Student: The target is a DUSAM domain-containing protein from Archangiaceae, and the binder is a nanobody. How can its loops cover a largely helical site where greasy and aromatic side chains lie among polar and charged ones?

Target: MNEPHDWDKVLGLYARLERNEAIEPNADVHALCRRVARDVAISDDDAERALLTTQGTETLVREMRRRIFEGSRRLSRAFAESDRRKKSGDVAGAREVLEGVLAVEIVPLYRQHATTMLDYVDDPED

Starting nanobody: EVQLVESGGGLVQPGGSLRLSCAASGRTSSLKTMAWFRQAPGQEREFVAGIIIPPGITLYADSVRGRFTNSRDNSKNTLYLQMNSLRAEDTAVYYCAADGGYGFLLEYQPENFKYWGQGTLVTVSS

Predicted complex (target, then binder):
Amino acid sequence: MNEPHDWDKVLGLYARLERNEAIEPNADVHALCRRVARDVAISDDDAERALLTTQGTETLVREMRRRIFEGSRRLSRAFAESDRRKKSGDVAGAREVLEGVLAVEIVPLYRQHATTMLDYVDDPED
Amino acid sequence: EVQLVESGGGLVQPGGSLRLSCAASGRTSSLKTMAWFRQAPGQEREFVAGIIIPPGITLYADSVRGRFTNSRDNSKNTLYLQMNSLRAEDTAVYYCAADGGYGFLLEYQPENFKYWGQGTLVTVSS
Repeated sequence: MNEPHDWDKVLGLYARLERNEAIEPNADVHALCRRVARDVAISDDDAERALLTTQGTETLVREMRRRIFEGSRRLSRAFAESDRRKKSGDVAGAREVLEGVLAVEIVPLYRQHATTMLDYVDDPED
Repeated sequence: EVQLVESGGGLVQPGGSLRLSCAASGRTSSLKTMAWFRQAPGQEREFVAGIIIPPGITLYADSVRGRFTNSRDNSKNTLYLQMNSLRAEDTAVYYCAADGGYGFLLEYQPENFKYWGQGTLVTVSS
């Protein structure tokens, strides 16, 4: 069986916290947290500071999960609304929806997806 | 009222390549997301690769990133999965799935897809 995606592993850690189960502070967990912190635009300094304690690690896991989930939901809503506006002839409104995402979104992958959708909205061939 | 039909499975040596096809027919203009899942014996279906139809964003499970390439032929409503550098652990029944909603990496779970193909078997063995 192939190893799960790093973000899935963080969601697994979050699920343990929601069940009031401890996260074991081992090297594998710390390495995972460092990788995912970068993915969601948490600085190396902030991640290292959080990992000094069990409670800091738990706070970090909750924050990473928040950025992953809130960003994904925000992006999905924006794609649906932007596409709807473009199909109704409101290209300027379709752009505004995605620009609104870029105004608040800090997760690099989600910013990249929003930018790709902006390029699609600007393409007159669709 | 969307039909999905997979093809291209077969027996291949480790390190080899295969190209899977998923032909979509029916009310395909409503589709926003298509994906490949796979299921090995005794395992749950797992996400392999996805595509968000406008604007053509491709997403990959970590285990296949760099080896598999997802692509779509808009004129033929066909999704392709080019599988290179195949390994024994890639052995599975591969399923094509599709949905009318937008979703991103963590939303690629089987329960989030409305339409499914019958599956095509890929065996990677000496």

Tutor: They must bury nonpolar surface without leaving polar groups short of partners. All structures and binding changes here are computed, and none is confirmed by measurement. Numbering is sequential along each chain, not an antibody scheme.

Student: The first trial is Y102N/L106Q, in the binder's CDR3. Y102 rests against target F79, A80 and D83, and L106 against W7, L11 and I68.

Tutor: Predicted binding is much weaker, with no reliable pose. Amides probably cover these largely nonpolar patches poorly, though either replacement could be responsible.

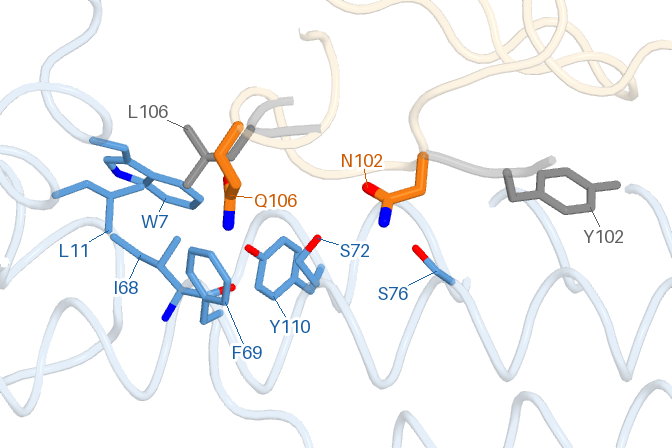
Y102N/L106Q overlaid on the earlier pose near target W7, L11, I68 and S76, with old side chains gray, new ones orange and target residues blue. Dashes in these pictures mark polar contacts in a single prediction; the text follows the consensus of the predictions, so the two can differ.

Student: What about G103L/Y108R, also in CDR3? G103 grazes target S76, and Y108 has no stable contact.

Tutor: This greatly outperforms the start in silico and becomes the running best. R108 meets target H5, while L103 finds no steady partner. Binder Y102 gains hydrogen bonds to S76 and D83, so the loop may be better seated, but neither replacement can be credited alone.

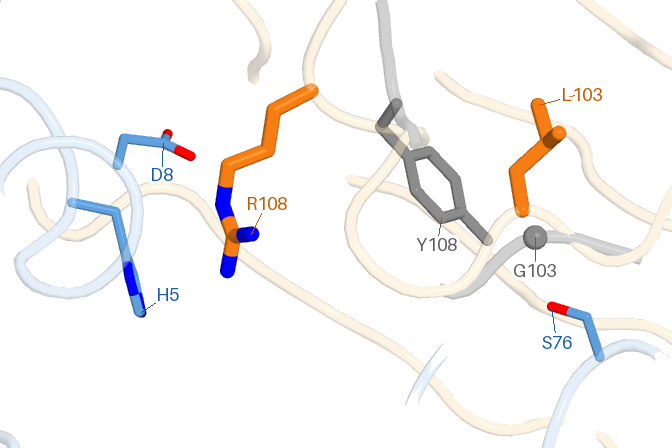
G103L/Y108R with target H5, D8 and S76.

Student: Next is L106P/E107A. In the running best, neither CDR3 residue touches the target consistently.

Tutor: Predicted binding is stronger, and both are kept. P106 nestles against target W7, I68, F69 and S72, while A107 stays out of contact. Proline may steady the loop while offering nonpolar surface, although losing the glutamate could also matter.

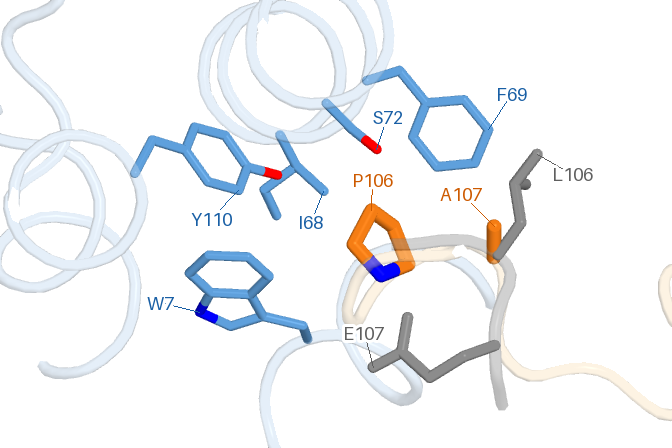
L106P/E107A near target W7, I68, F69 and S72, with the old binder overlaid on the new pose.

Student: And P54K/D99A? P54, in CDR2, touches target D83, M117 and Y120, while D99, in CDR3, has no regular partner.

Tutor: Predicted binding is about the same, so the running best stands. K54 retains Y120 and forms a salt bridge with target D126, A99 makes no lasting contact, and binder P55 loses F79. Gains and losses may cancel.

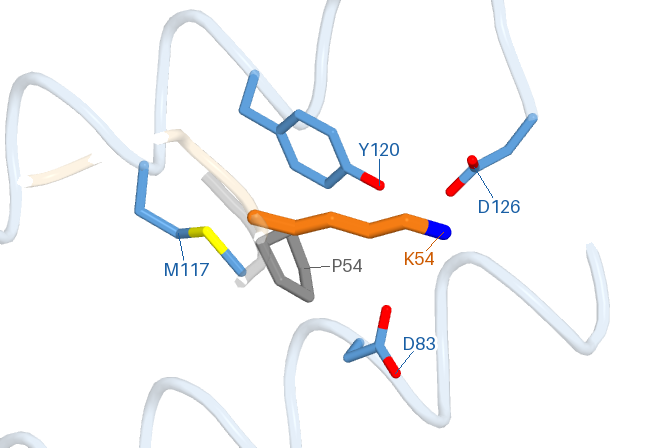
P54K with target D83, M117, Y120 and D126.

Student: Then I57T/F104L. I57, in CDR2, lies against target F79, H113 and T116, and F104, in CDR3, against L75, S76, F79 and H113.

Tutor: It underperforms badly in silico, and its placement is uncertain. Both side chains shrink, plausibly leaving their shared patch around F79 and H113 underfilled.

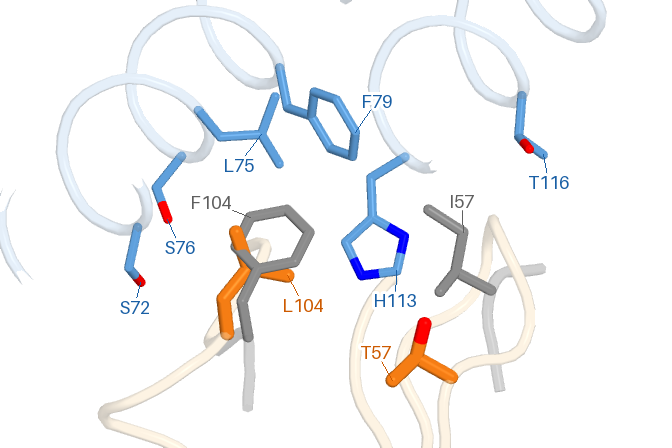
I57T/F104L with target L75, F79, H113 and T116.

Student: How does I52T/P54L fare in CDR2? I52 leans on target F79, and P54 on D83, M117 and Y120.

Tutor: Predicted binding is far weaker. T52 lets go of F79, and L54 keeps only Y120. I suspect the smaller, more polar threonine, since the variant carrying K54 holds level.

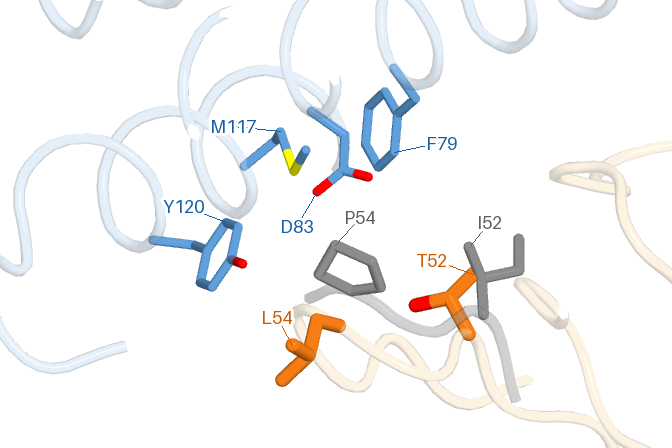
I52T/P54L with target F79, D83, M117 and Y120.

Student: Consider L59F/Y102H. L59, in CDR2, just brushes target H113. Y102 touches S76, F79 and A80, and its backbone hydrogen-bonds to S76.

Tutor: The pair falls far below the running best in silico, without a trustworthy pose. Histidine may cover too little, or phenylalanine may crowd the interface.

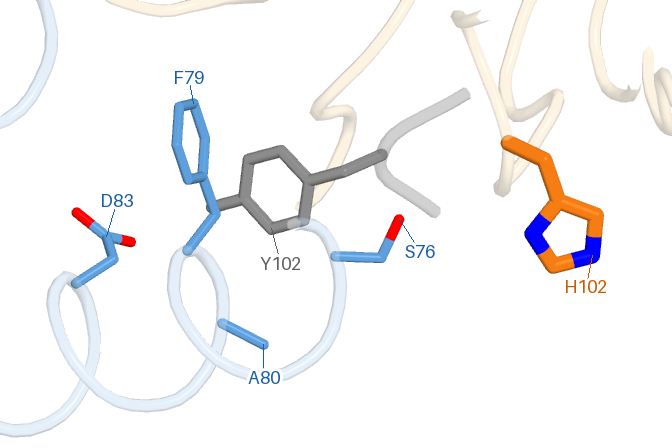
Y102H overlaid on the earlier pose near target S76, F79, A80 and D83.

Student: What of P54V/P106L? P54 meets target D83, M117 and Y120, and P106 meets W7, I68, F69 and S72.

Tutor: There is no real change in predicted binding. V54 holds M117 and Y120, while L106 only skims S72. Binder L105 shifts onto I68 and F69, perhaps compensating, so proline seems dispensable at both positions.

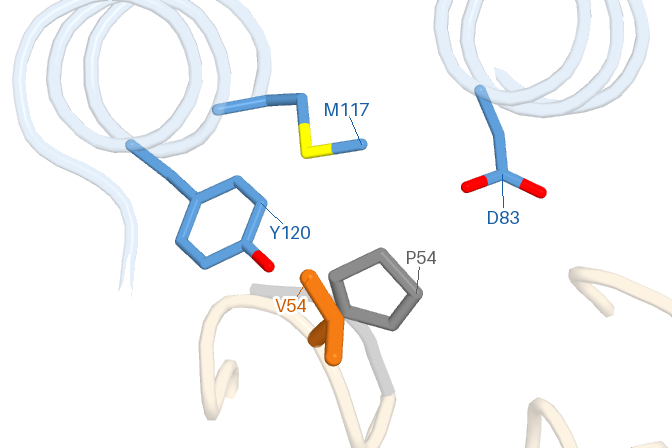
P54V with target D83, M117 and Y120.

Student: Now P55S/R108W. P55, in CDR2, sits among target F79, T116, M117 and Y120, and R108 has a salt bridge with D8 in the running best.

Tutor: Much weaker binding is predicted. S55 hardly reaches those residues, and W108 has no steady partner. Losing the proline's nonpolar fit, the charge pair, or both could explain it.

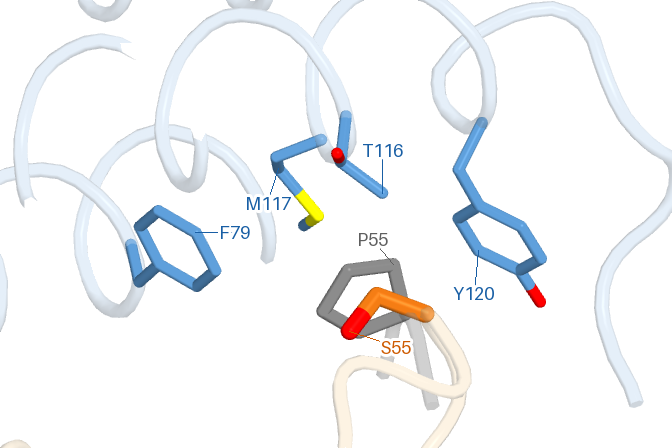
P55S with target F79, T116, M117 and Y120.

Student: And K32R/F104W? K32, in CDR1, pairs with target D83 but sits near the like charge of K87. F104 contacts L75, S76, F79 and H113.

Tutor: This underperforms in silico. R32 keeps both charge interactions. W104 touches S72, L75, F79 and H113 and hydrogen-bonds to S76, but binder P106 loses W7. The larger ring may unsettle the neighboring loop.

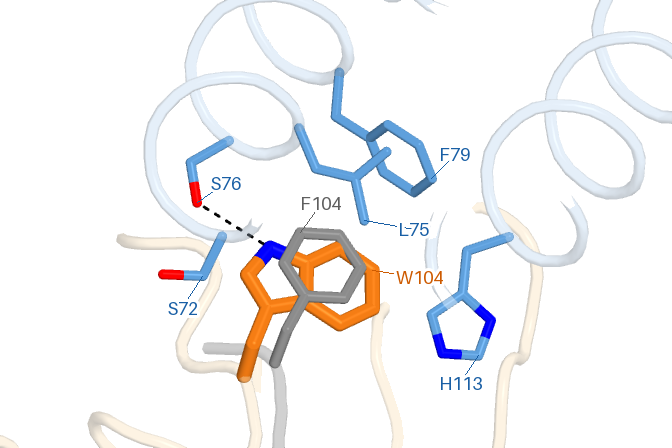
F104W with target S72, L75, S76, F79 and H113.

Student: What happens with L105Y/Q109K, in CDR3? L105 touches target H5 and W7, and Q109 grazes D8.

Tutor: It ties with the running best in silico and is not kept. Y105 contacts W7, D8 and I68, with a hydrogen bond to D8, and K109 forms a salt bridge to D8. Binder P106 loses W7 and S72, which may offset those gains.

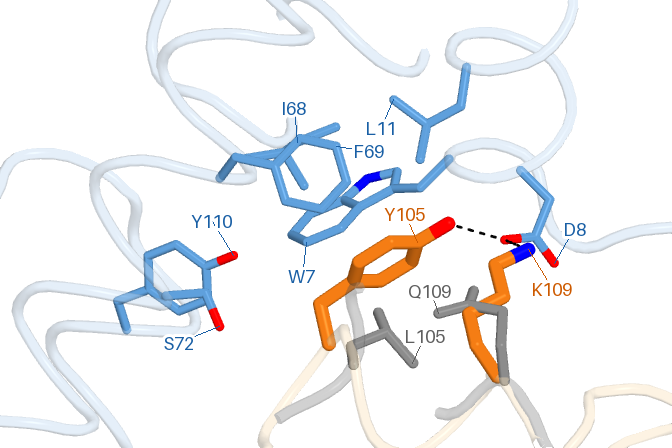
L105Y/Q109K with target W7, D8 and I68.

Student: Take Y102L/F104M. Both rings lie against target S76 and F79, with Y102 also reaching A80, and F104 reaching L75 and H113.

Tutor: Predicted binding is far weaker, and no dependable pose emerges. Both replacements are hydrophobic, which suggests that greasiness alone cannot stand in for the shape of at least one ring.

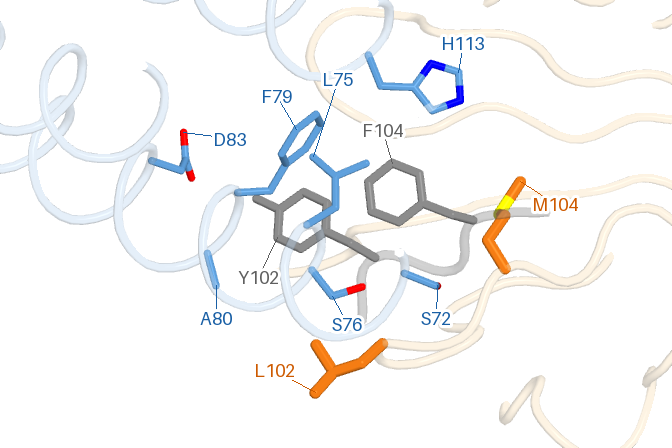
Y102L/F104M overlaid on the earlier pose near target L75, S76, F79 and H113.

Student: What about I57L/Y102D? I57 covers target F79, H113 and T116, and Y102 covers S76, F79 and A80.

Tutor: It underperforms by a wide margin in silico, with the pose unresolved. Aspartate would put a negative charge beside nonpolar surface and near target D83, a likelier problem than leucine's altered branching.

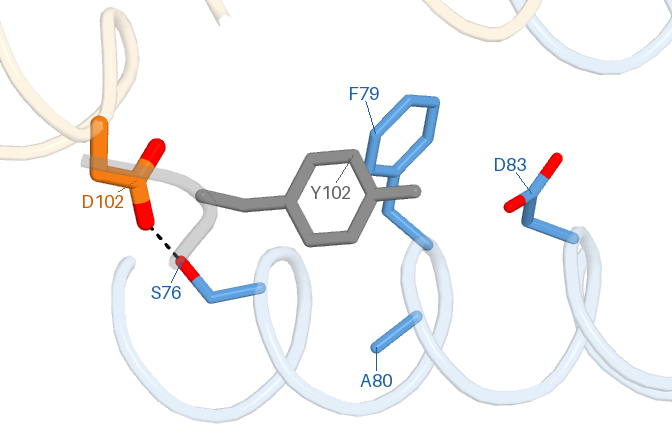
Y102D with target S76, F79, A80 and D83.

Student: Then K32R/P106F. K32 is near target D83 and K87, and P106 is against W7, I68, F69 and S72.

Tutor: Predicted binding is essentially unchanged. R32 behaves like the lysine, F106 contacts F69 and R73, and binder L105 moves onto I68 and F69. Arginine appears tolerated, which points to F104W as the likelier cost in the earlier pairing.

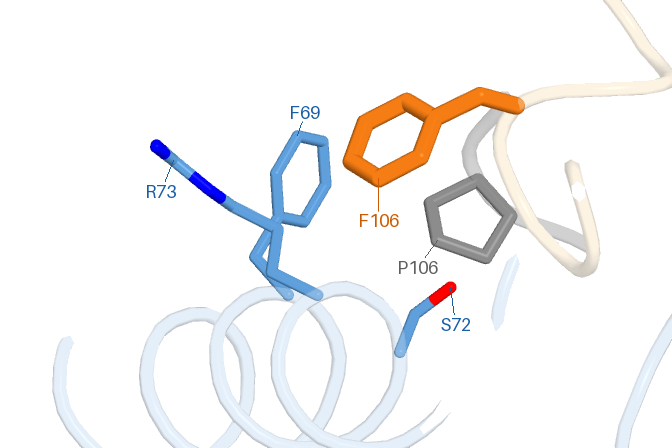
P106F near target F69, S72 and R73, with the old binder overlaid on the new pose.

Student: And P54W/F104E? P54 touches target D83, M117 and Y120, and F104 touches L75, S76, F79 and H113.

Tutor: Predicted binding is weaker, and the pose shifts. W54 spreads over Y120, D123, P124 and E125. E104 keeps L75 and hydrogen-bonds to H113 but loses S76 and F79. Burying a carboxylate is probably costly, though the tryptophan's new contacts may cushion the loss.

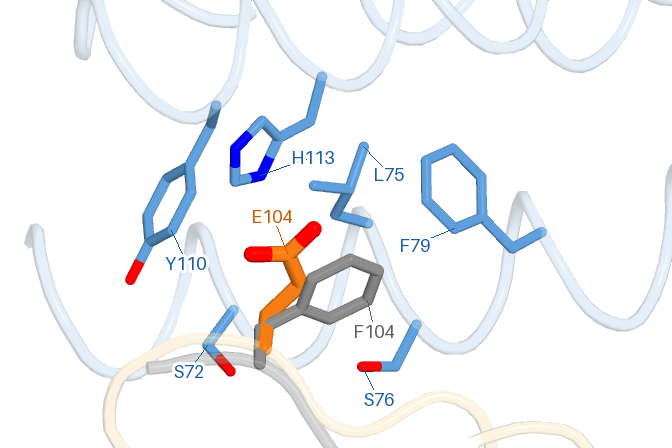
F104E with target L75, S76, F79 and H113.

Student: How about P54K/G101E? P54 again starts against target D83, M117 and Y120, while G101, in CDR3, has no stable contact.

Tutor: This outperforms the running best in silico and takes its place. K54 touches only Y120, E101 has no steady partner, and binder K32 loses its salt bridge with D83. Binder L105 gains target L109 and a backbone hydrogen bond to Y110, and P106 reaches L11. Since P54K brings no gain alongside D99A, G101E may be helping by shaping the loop, though contacts alone do not settle this.

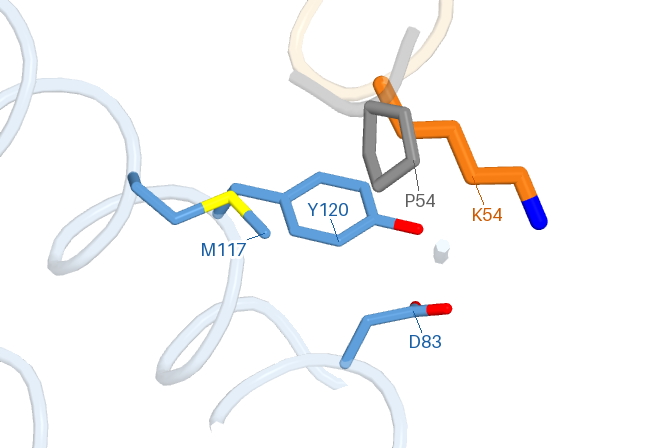
P54K with target D83, M117 and Y120.

Student: And K54P/R108L? K54 rests on target Y120, and R108 pairs with D8.

Tutor: Predicted binding stays level, so neither is adopted. P54 touches D83 and Y120, binder K32 regains D83, and L108 has no lasting contact. The D8 salt bridge seems optional, which makes P55S the likelier cause of the drop with P55S/R108W.

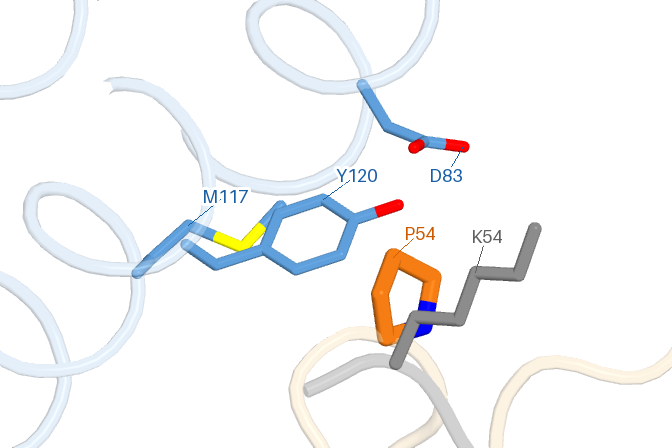
K54P with target D83, M117 and Y120.

Student: Which design is best overall?

Tutor: The one carrying P54K/G101E/G103L/L106P/E107A/Y108R. Its predicted binding is much stronger than the start's, and its interface is modelled with confidence.

Final nanobody: EVQLVESGGGLVQPGGSLRLSCAASGRTSSLKTMAWFRQAPGQEREFVAGIIIKPGITLYADSVRGRFTNSRDNSKNTLYLQMNSLRAEDTAVYYCAADGEYLFLPARQPENFKYWGQGTLVTVSS

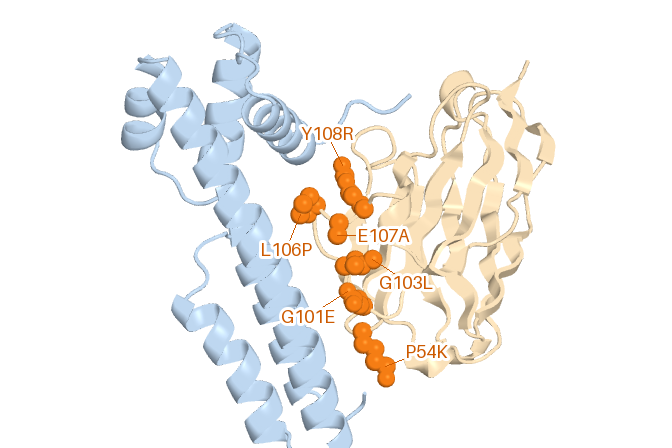
The final complex, with the target pale blue, the binder pale orange and side chains that differ from the start as orange spheres.

Student: So what does this target want from a binder?

Tutor: The predictions favor close nonpolar coverage around target F79. That means binder Y102 and F104 as aromatics, I52 and I57 as branched hydrophobics, and P55 against target T116, M117 and Y120. Every variant altering one of these underperforms in silico, although replacements come in pairs, so individual blame is inferred.

Binder L105 and P106 cover a second patch around target W7, L11 and I68, where other hydrophobic or aromatic residues appear acceptable. Binder positions 54 and 108 allow some variety, and E101, L103 and A107 arrive in favored pairs without steady contacts, hinting that loop shape matters.

The predictions argue against shrinking the side chains around F79, making them polar or charged, or enlarging F104 to tryptophan. Extra salt bridges at the rim bring no clear predicted gain.